Biochemist: The site on this cystatin-A-like protein from oysters (Ostreidae) mixes exposed strands, hydrophobic side chains and charges. How can a minibinder cover the greasy parts without stranding polar groups away from water? Here are the starting sequences.

Target: MVEVLQRDIKRKLPNGYYAGKPLPQFDAISFRTQVDFGMNYFIKVKTAPEMYIHVKIHRDRSHVARVRGVQVDKTLTEPIQAF

Binder, 88 residues: MEEEEEEEEELEELAKEMIEELKEKLKNVGGISKEEAEKIVRREIEAIKNGEDFDLEVDPEDPEASELMWILIGFAKKYDTKLLEILQ

This is the structural model for those sequences.
Amino acid sequence: MVEVLQRDIKRKLPNGYYAGKPLPQFDAISFRTQVDFGMNYFIKVKTAPEMYIHVKIHRDRSHVARVRGVQVDKTLTEPIQAF
Amino acid sequence: MEEEEEEEEELEELAKEMIEELKEKLKNVGGISKEEAEKIVRREIEAIKNGEDFDLEVDPEDPEASELMWILIGFAKKYDTKLLEILQ
Repeated sequence: MVEVLQRDIKRKLPNGYYAGKPLPQFDAISFRTQVDFGMNYFIKVKTAPEMYIHVKIHRDRSHVARVRGVQVDKTLTEPIQAF
Repeated sequence: MEEEEEEEEELEELAKEMIEELKEKLKNVGGISKEEAEKIVRREIEAIKNGEDFDLEVDPEDPEASELMWILIGFAKKYDTKLLEILQ
């Protein structure tokens, strides 16, 4: 389950992210949940030294979870904001 | 009247299940005490009850922190729907 989620997130990264090379890491640093007709999950992920992304996942009431979006070029200290 | 008592009993039973599963899932990544697990579970339940955000952070310098966090995300996904069913 976790491996499928990480794969789905990586597929949402823009073409050419990290020069198209394999990511050296994929570390979840923080996450935030939000009730919104089901659940939203926002995750800060470290993909390389000093490189972070924010990920939005929505799980609807039918238990299907989908990656809704990825914001690139985030910083460690930048707070996760709903998107 | 009986609906409120039944809801609280159902919620308490689910909370006990959540505590035990969290301990089990984290045993291979440093483990977690029952007290720590209960704290996390009760915070999540209260957040959903009140329509509030629930946050967790780990030390980005800790090499095991990522595996811990990914496990916690999967755990939250599993139980959030069950909690919403009880609280709705």

Structural biologist: The starting design pairs a short strand with the target's sheet and lays its third helix alongside. Every structure and outcome here is computed by a model, and none is measured.

Biochemist: With that design as the baseline, what does I73E in the third helix do?

Structural biologist: The modelled interface deteriorates. Isoleucine packs against target F31 and I43, whereas the glutamate variant has no reliable pose. Burying a charge against that hydrophobic patch is probably too costly.

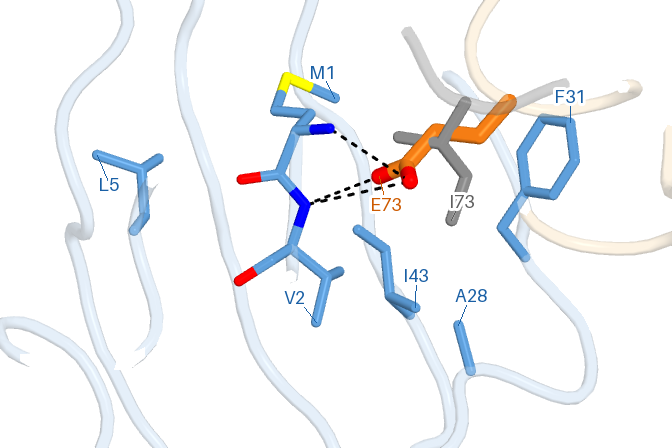
Binder I73E near target F31 and I43, with the old side chain gray, the new one orange and target residues blue. These views use one predicted model apiece and draw its polar contacts as dashes; the text counts only contacts that most of the models share.

Biochemist: And K77R, a turn further along?

Structural biologist: Predicted binding is essentially unchanged. Like lysine, arginine rests on target Y41 and hydrogen-bonds through its backbone to target R59. It also keeps a positive charge, which lies close to R59's own.

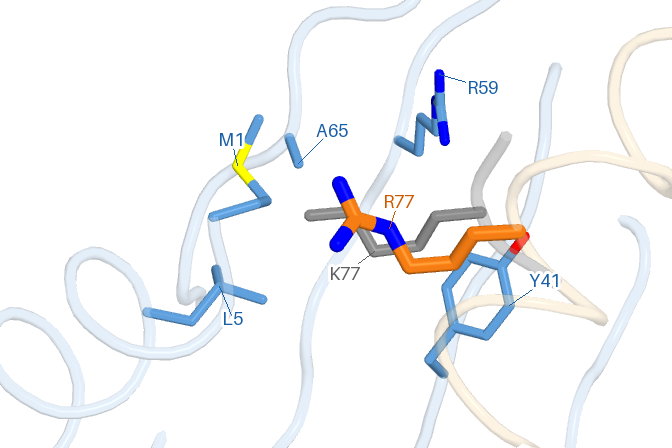
Binder K77R with target Y41 and R59.

Biochemist: What about its neighbor, with A76N?

Structural biologist: Computed binding stays about level. Asparagine touches target F31 as alanine does, so a small polar group seems tolerated, though a salt bridge from binder D53 to target R32 disappears.

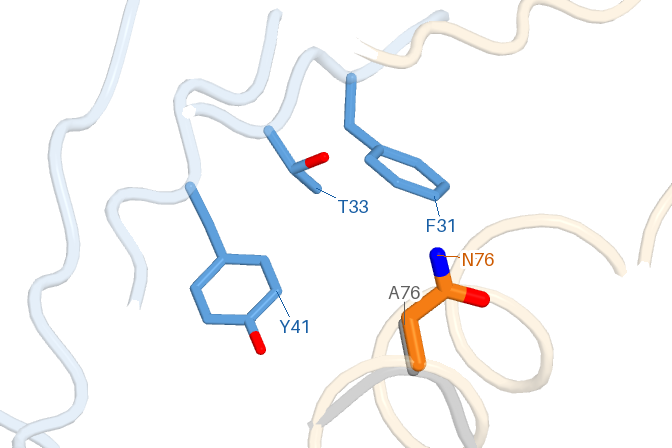
Binder A76N with target F31, T33 and Y41.

Biochemist: How does F54A, in the binder's strand, fare?

Structural biologist: It is disfavored by the calculation, and no dependable pose emerges. F54 makes a backbone hydrogen bond with target T33, which alanine could also make, so that contact doesn't explain the loss. Perhaps the ring helps hold the strand in place.

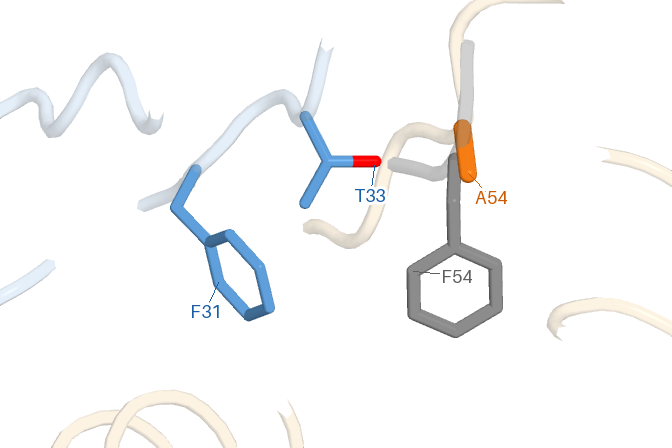
Binder F54A with target F31 and T33.

Biochemist: What happens with L84T, late in the third helix?

Structural biologist: The predicted effect is roughly neutral. Leucine covers target G38 and M39, while the shorter threonine only grazes target R59 and H63. That peripheral packing appears dispensable.

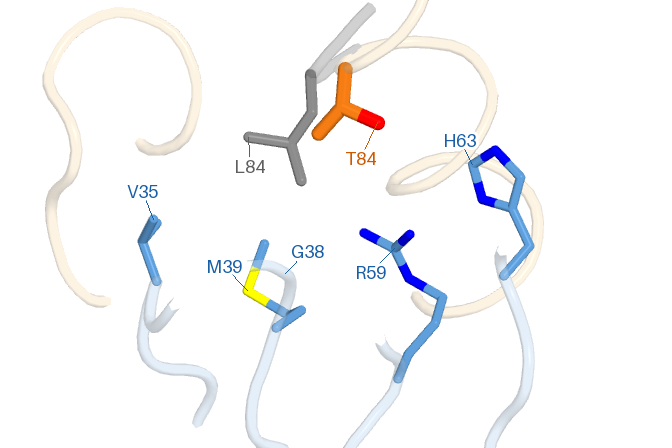
Binder L84T with target G38, M39, R59 and H63.

Biochemist: And S66Y, early in that helix?

Structural biologist: Computed binding goes down. Serine hydrogen-bonds to target D27 and the backbone of target A28, but with tyrosine the model cannot place the binder with confidence. The ring is likely too bulky to preserve those close polar contacts.

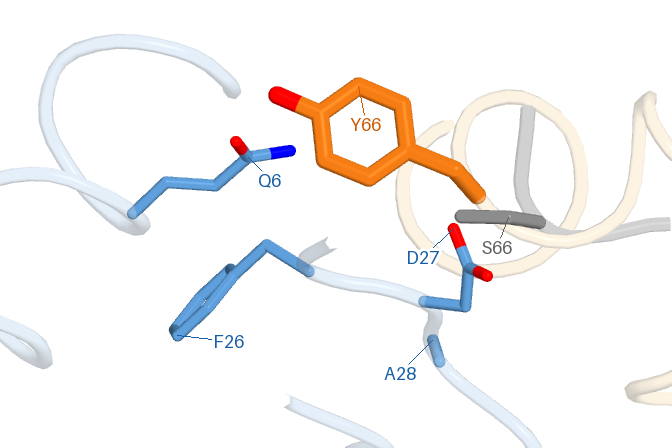
Binder S66Y, with the variant laid onto the earlier design's pose, near target D27 and A28.

Biochemist: What does L56F do in the strand?

Structural biologist: The modelled interface is much the same. Both residues pack against target F31 and pair with its backbone. Either hydrophobic shape seems to serve.

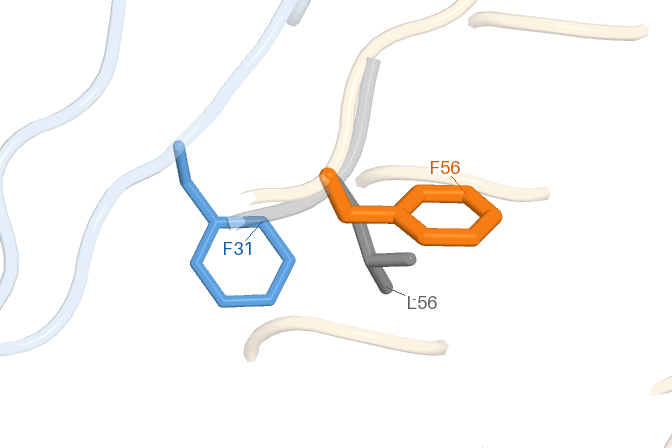
Binder L56F with target F31.

Biochemist: What about K77M, in the third helix?

Structural biologist: Predicted binding is greatly improved, and this variant becomes the baseline. Methionine keeps lysine's packing on target Y41 and its backbone hydrogen bond to target R59, while adding packing against target L5, I57 and R59. Since arginine brings no benefit, the likely explanation is that a flexible, uncharged chain fills this largely hydrophobic pocket without repelling R59.

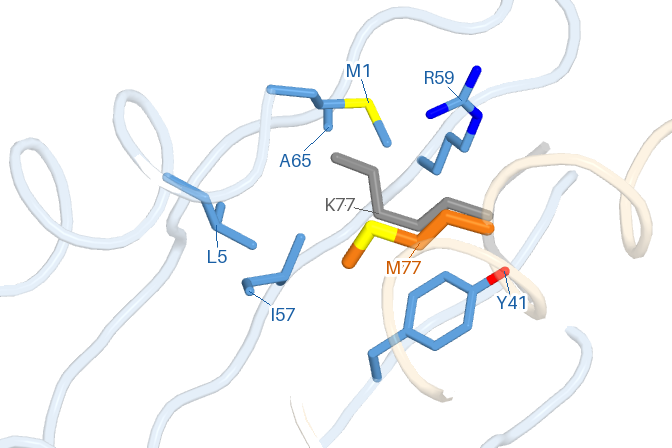
Binder K77M with target L5, Y41, I57 and R59.

Biochemist: On that baseline, what does K78Q do next door?

Structural biologist: Computed binding hardly moves. Lysine has no persistent partner on the target, and glutamine merely brushes target M1 and R59. Removing a charge presumably matters little outside the pocket.

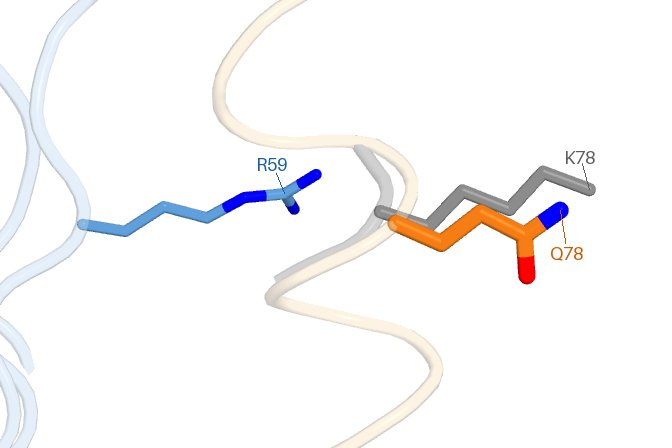
Binder K78Q with target R59.

Biochemist: And T81N, a turn onward?

Structural biologist: The calculation has no real preference. Threonine touches target R59 and H63 and hydrogen-bonds to the histidine. Asparagine loses the R59 contact but keeps both interactions with H63, so one small polar residue can apparently replace another.

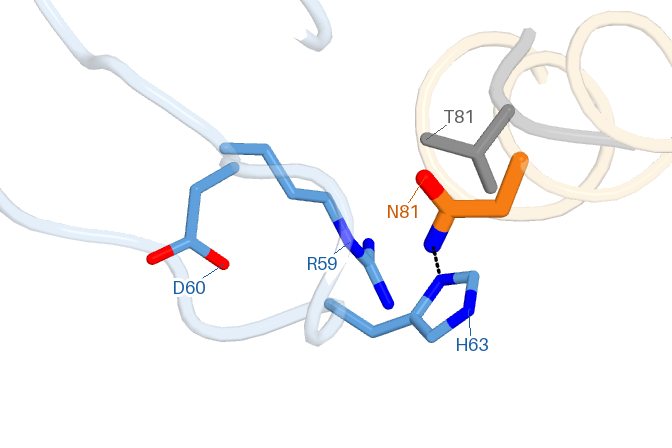
Binder T81N with target R59, D60 and H63.

Biochemist: How about A65L, early in the helix?

Structural biologist: Predicted binding stays about where it is. Alanine scarcely reaches target A28, and leucine finds no lasting contact. The added hydrophobic surface seems to have nothing to cover.

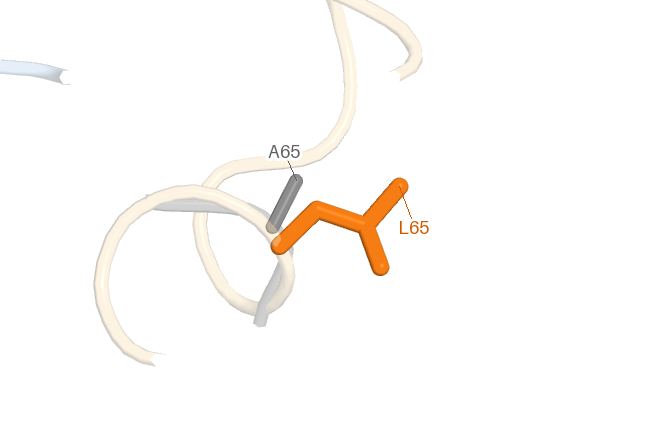
Binder A65L, with no target residue near enough to draw.

Biochemist: What does E57Y do in the strand?

Structural biologist: The predicted effect is negligible. Tyrosine lies against target S30 just as glutamate does, and the ring gains no further partner.

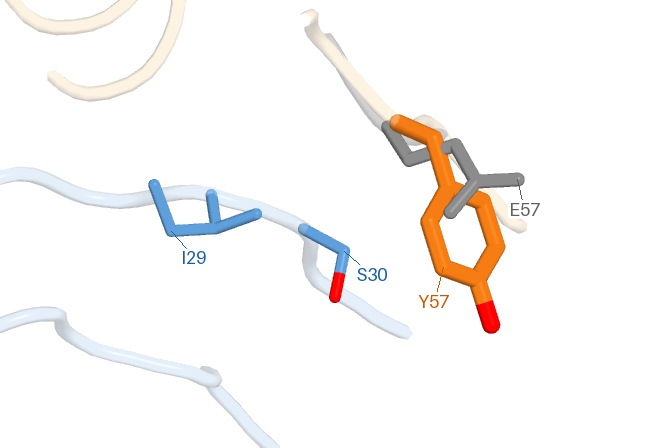
Binder E57Y with target I29 and S30.

Biochemist: And E85L, near the binder's C-terminus?

Structural biologist: Computed binding is practically unchanged. Glutamate only skims target H63, and leucine makes no consistent contact, so little is given up.

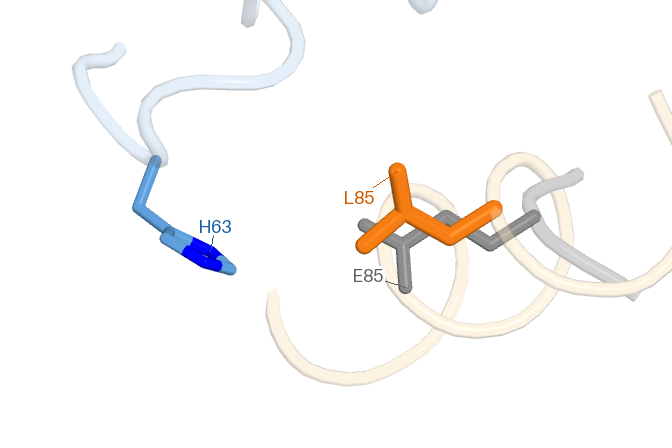
Binder E85L with target H63.

Biochemist: What comes of A76L, in the third helix?

Structural biologist: The modelled interface improves, and the baseline now carries K77M+A76L. Leucine keeps alanine's contact with target F31, though a backbone hydrogen bond to target Y41 is lost. Elsewhere, binder I48 gains packing on target M39, and binder D53 and F54 on target T33, while binder D80 and L84 lose some. The larger hydrophobic side chain may cover F31 better and subtly reseat the binder. Asparagine gives no such gain, although that comparison is on the earlier baseline.

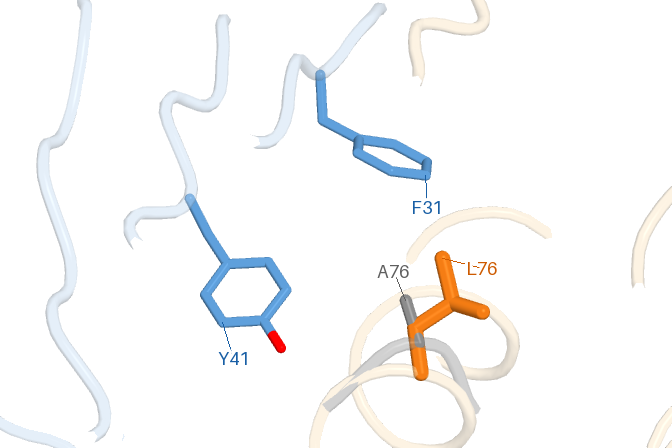
Binder A76L with target F31 and Y41.

Biochemist: From there, what does E85D do?

Structural biologist: Predicted binding is about the same. Glutamate now barely reaches target R61, whereas aspartate forms a salt bridge with it. At an exposed edge, water probably competes well enough to cancel the benefit.

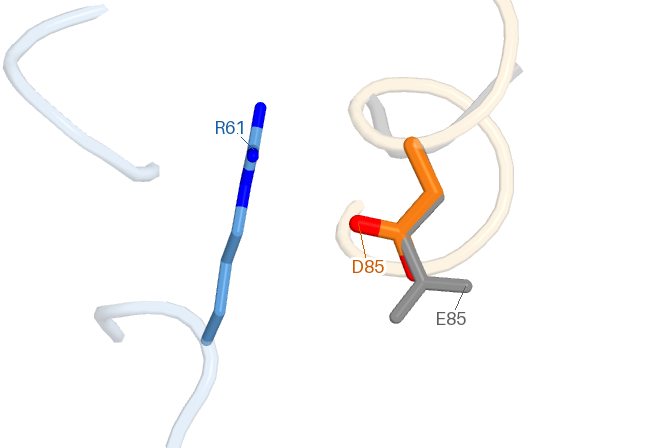
Binder E85D with target R61.

Biochemist: And E61D, in the loop after the strand?

Structural biologist: The calculation treats the two about equally. Both acids form a salt bridge with target K46, so shortening the side chain preserves the pairing.

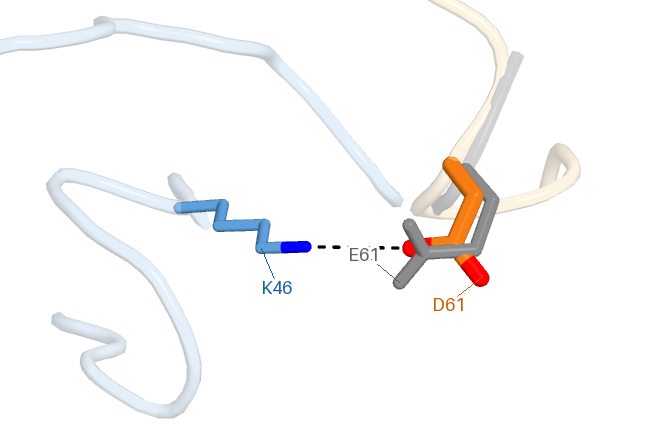
Binder E61D with target K46.

Biochemist: How does T81N fare on this baseline?

Structural biologist: Again the predicted effect is close to neutral. Threonine's packing on target R59 gives way to contact with target H63 and hydrogen bonds to H63 and the backbone of target D60. Those bonds may simply replace ones to water.

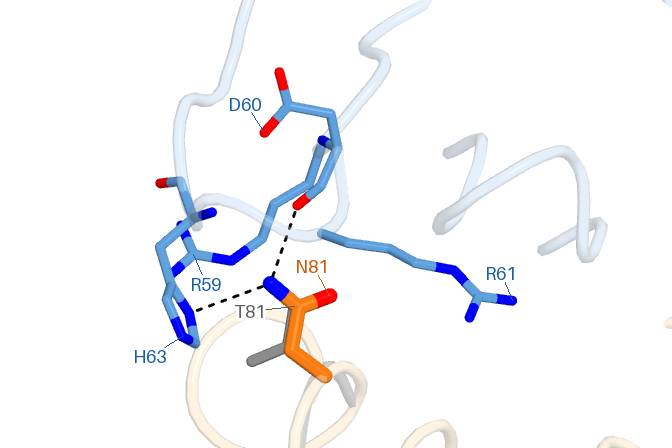
Binder T81N with target R59, D60 and H63.

Biochemist: What about P60T, in the binder's loop?

Structural biologist: The predicted effect is negative. Proline packs against target I29 and the target's own L76, while threonine holds no stable contact. Losing the ring probably removes a hydrophobic cap and loosens the loop as well.

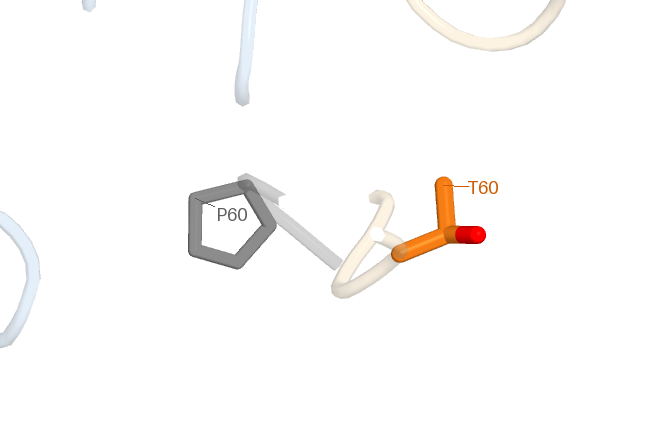
Binder P60T, with the old binder laid onto the new pose and no target residue near enough to draw.

Biochemist: And E85L on this baseline?

Structural biologist: Computed binding shows no clear change. Glutamate's faint contact with target R61 disappears, and leucine finds no replacement. Target M39 exchanges binder I48 for binder L84 as a neighbor, with no evident consequence.

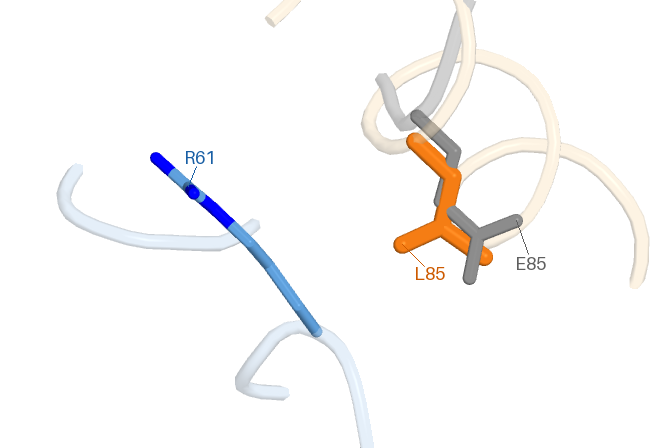
Binder E85L with target R61.

Biochemist: Which design is best overall?

Structural biologist: It is the one with A76L+K77M, whose predicted binding is greatly improved over the start and whose interface is modelled with confidence.

Its sequence: MEEEEEEEEELEELAKEMIEELKEKLKNVGGISKEEAEKIVRREIEAIKNGEDFDLEVDPEDPEASELMWILIGFLMKYDTKLLEILQ

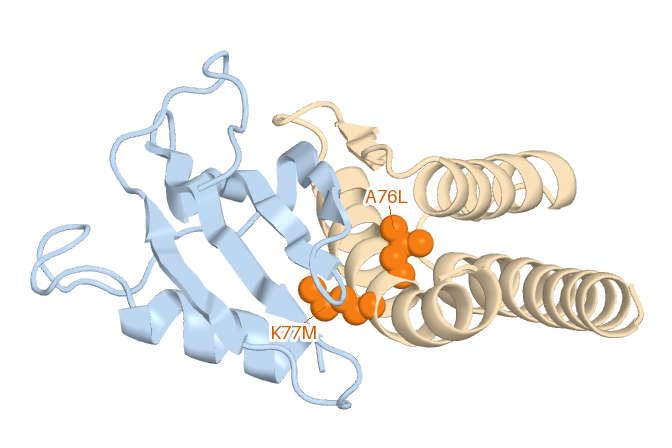
The final complex, with the target pale blue, the binder pale orange and the side chains that differ from the start as orange spheres.

Biochemist: So what does this target want from a binder?

Structural biologist: The predictions favor a paired strand beside a helix with a hydrophobic face. Binder F54, L56 and V58 hydrogen-bond to the backbone of target T33, F31 and I29. On the helix, I73 and L76 cover target F31, and M77 fills the pocket by target L5, Y41 and I57, where methionine is preferred to either positive residue. Binder W70 packs broadly around target F26 and V45, although no variant tests it.

The calculations also favor keeping the binder's phenylalanine at 54, proline at 60 and small, hydrogen-bonding serine at 66. Avoid an acid at 73, a bulky ring at 66, alanine at 54 and threonine at 60. Peripheral binder positions such as 65, 78, 81 and 85 tolerate the substitutions tried, but extra hydrogen bonds, salt bridges or hydrophobic bulk there bring no clear predicted gain.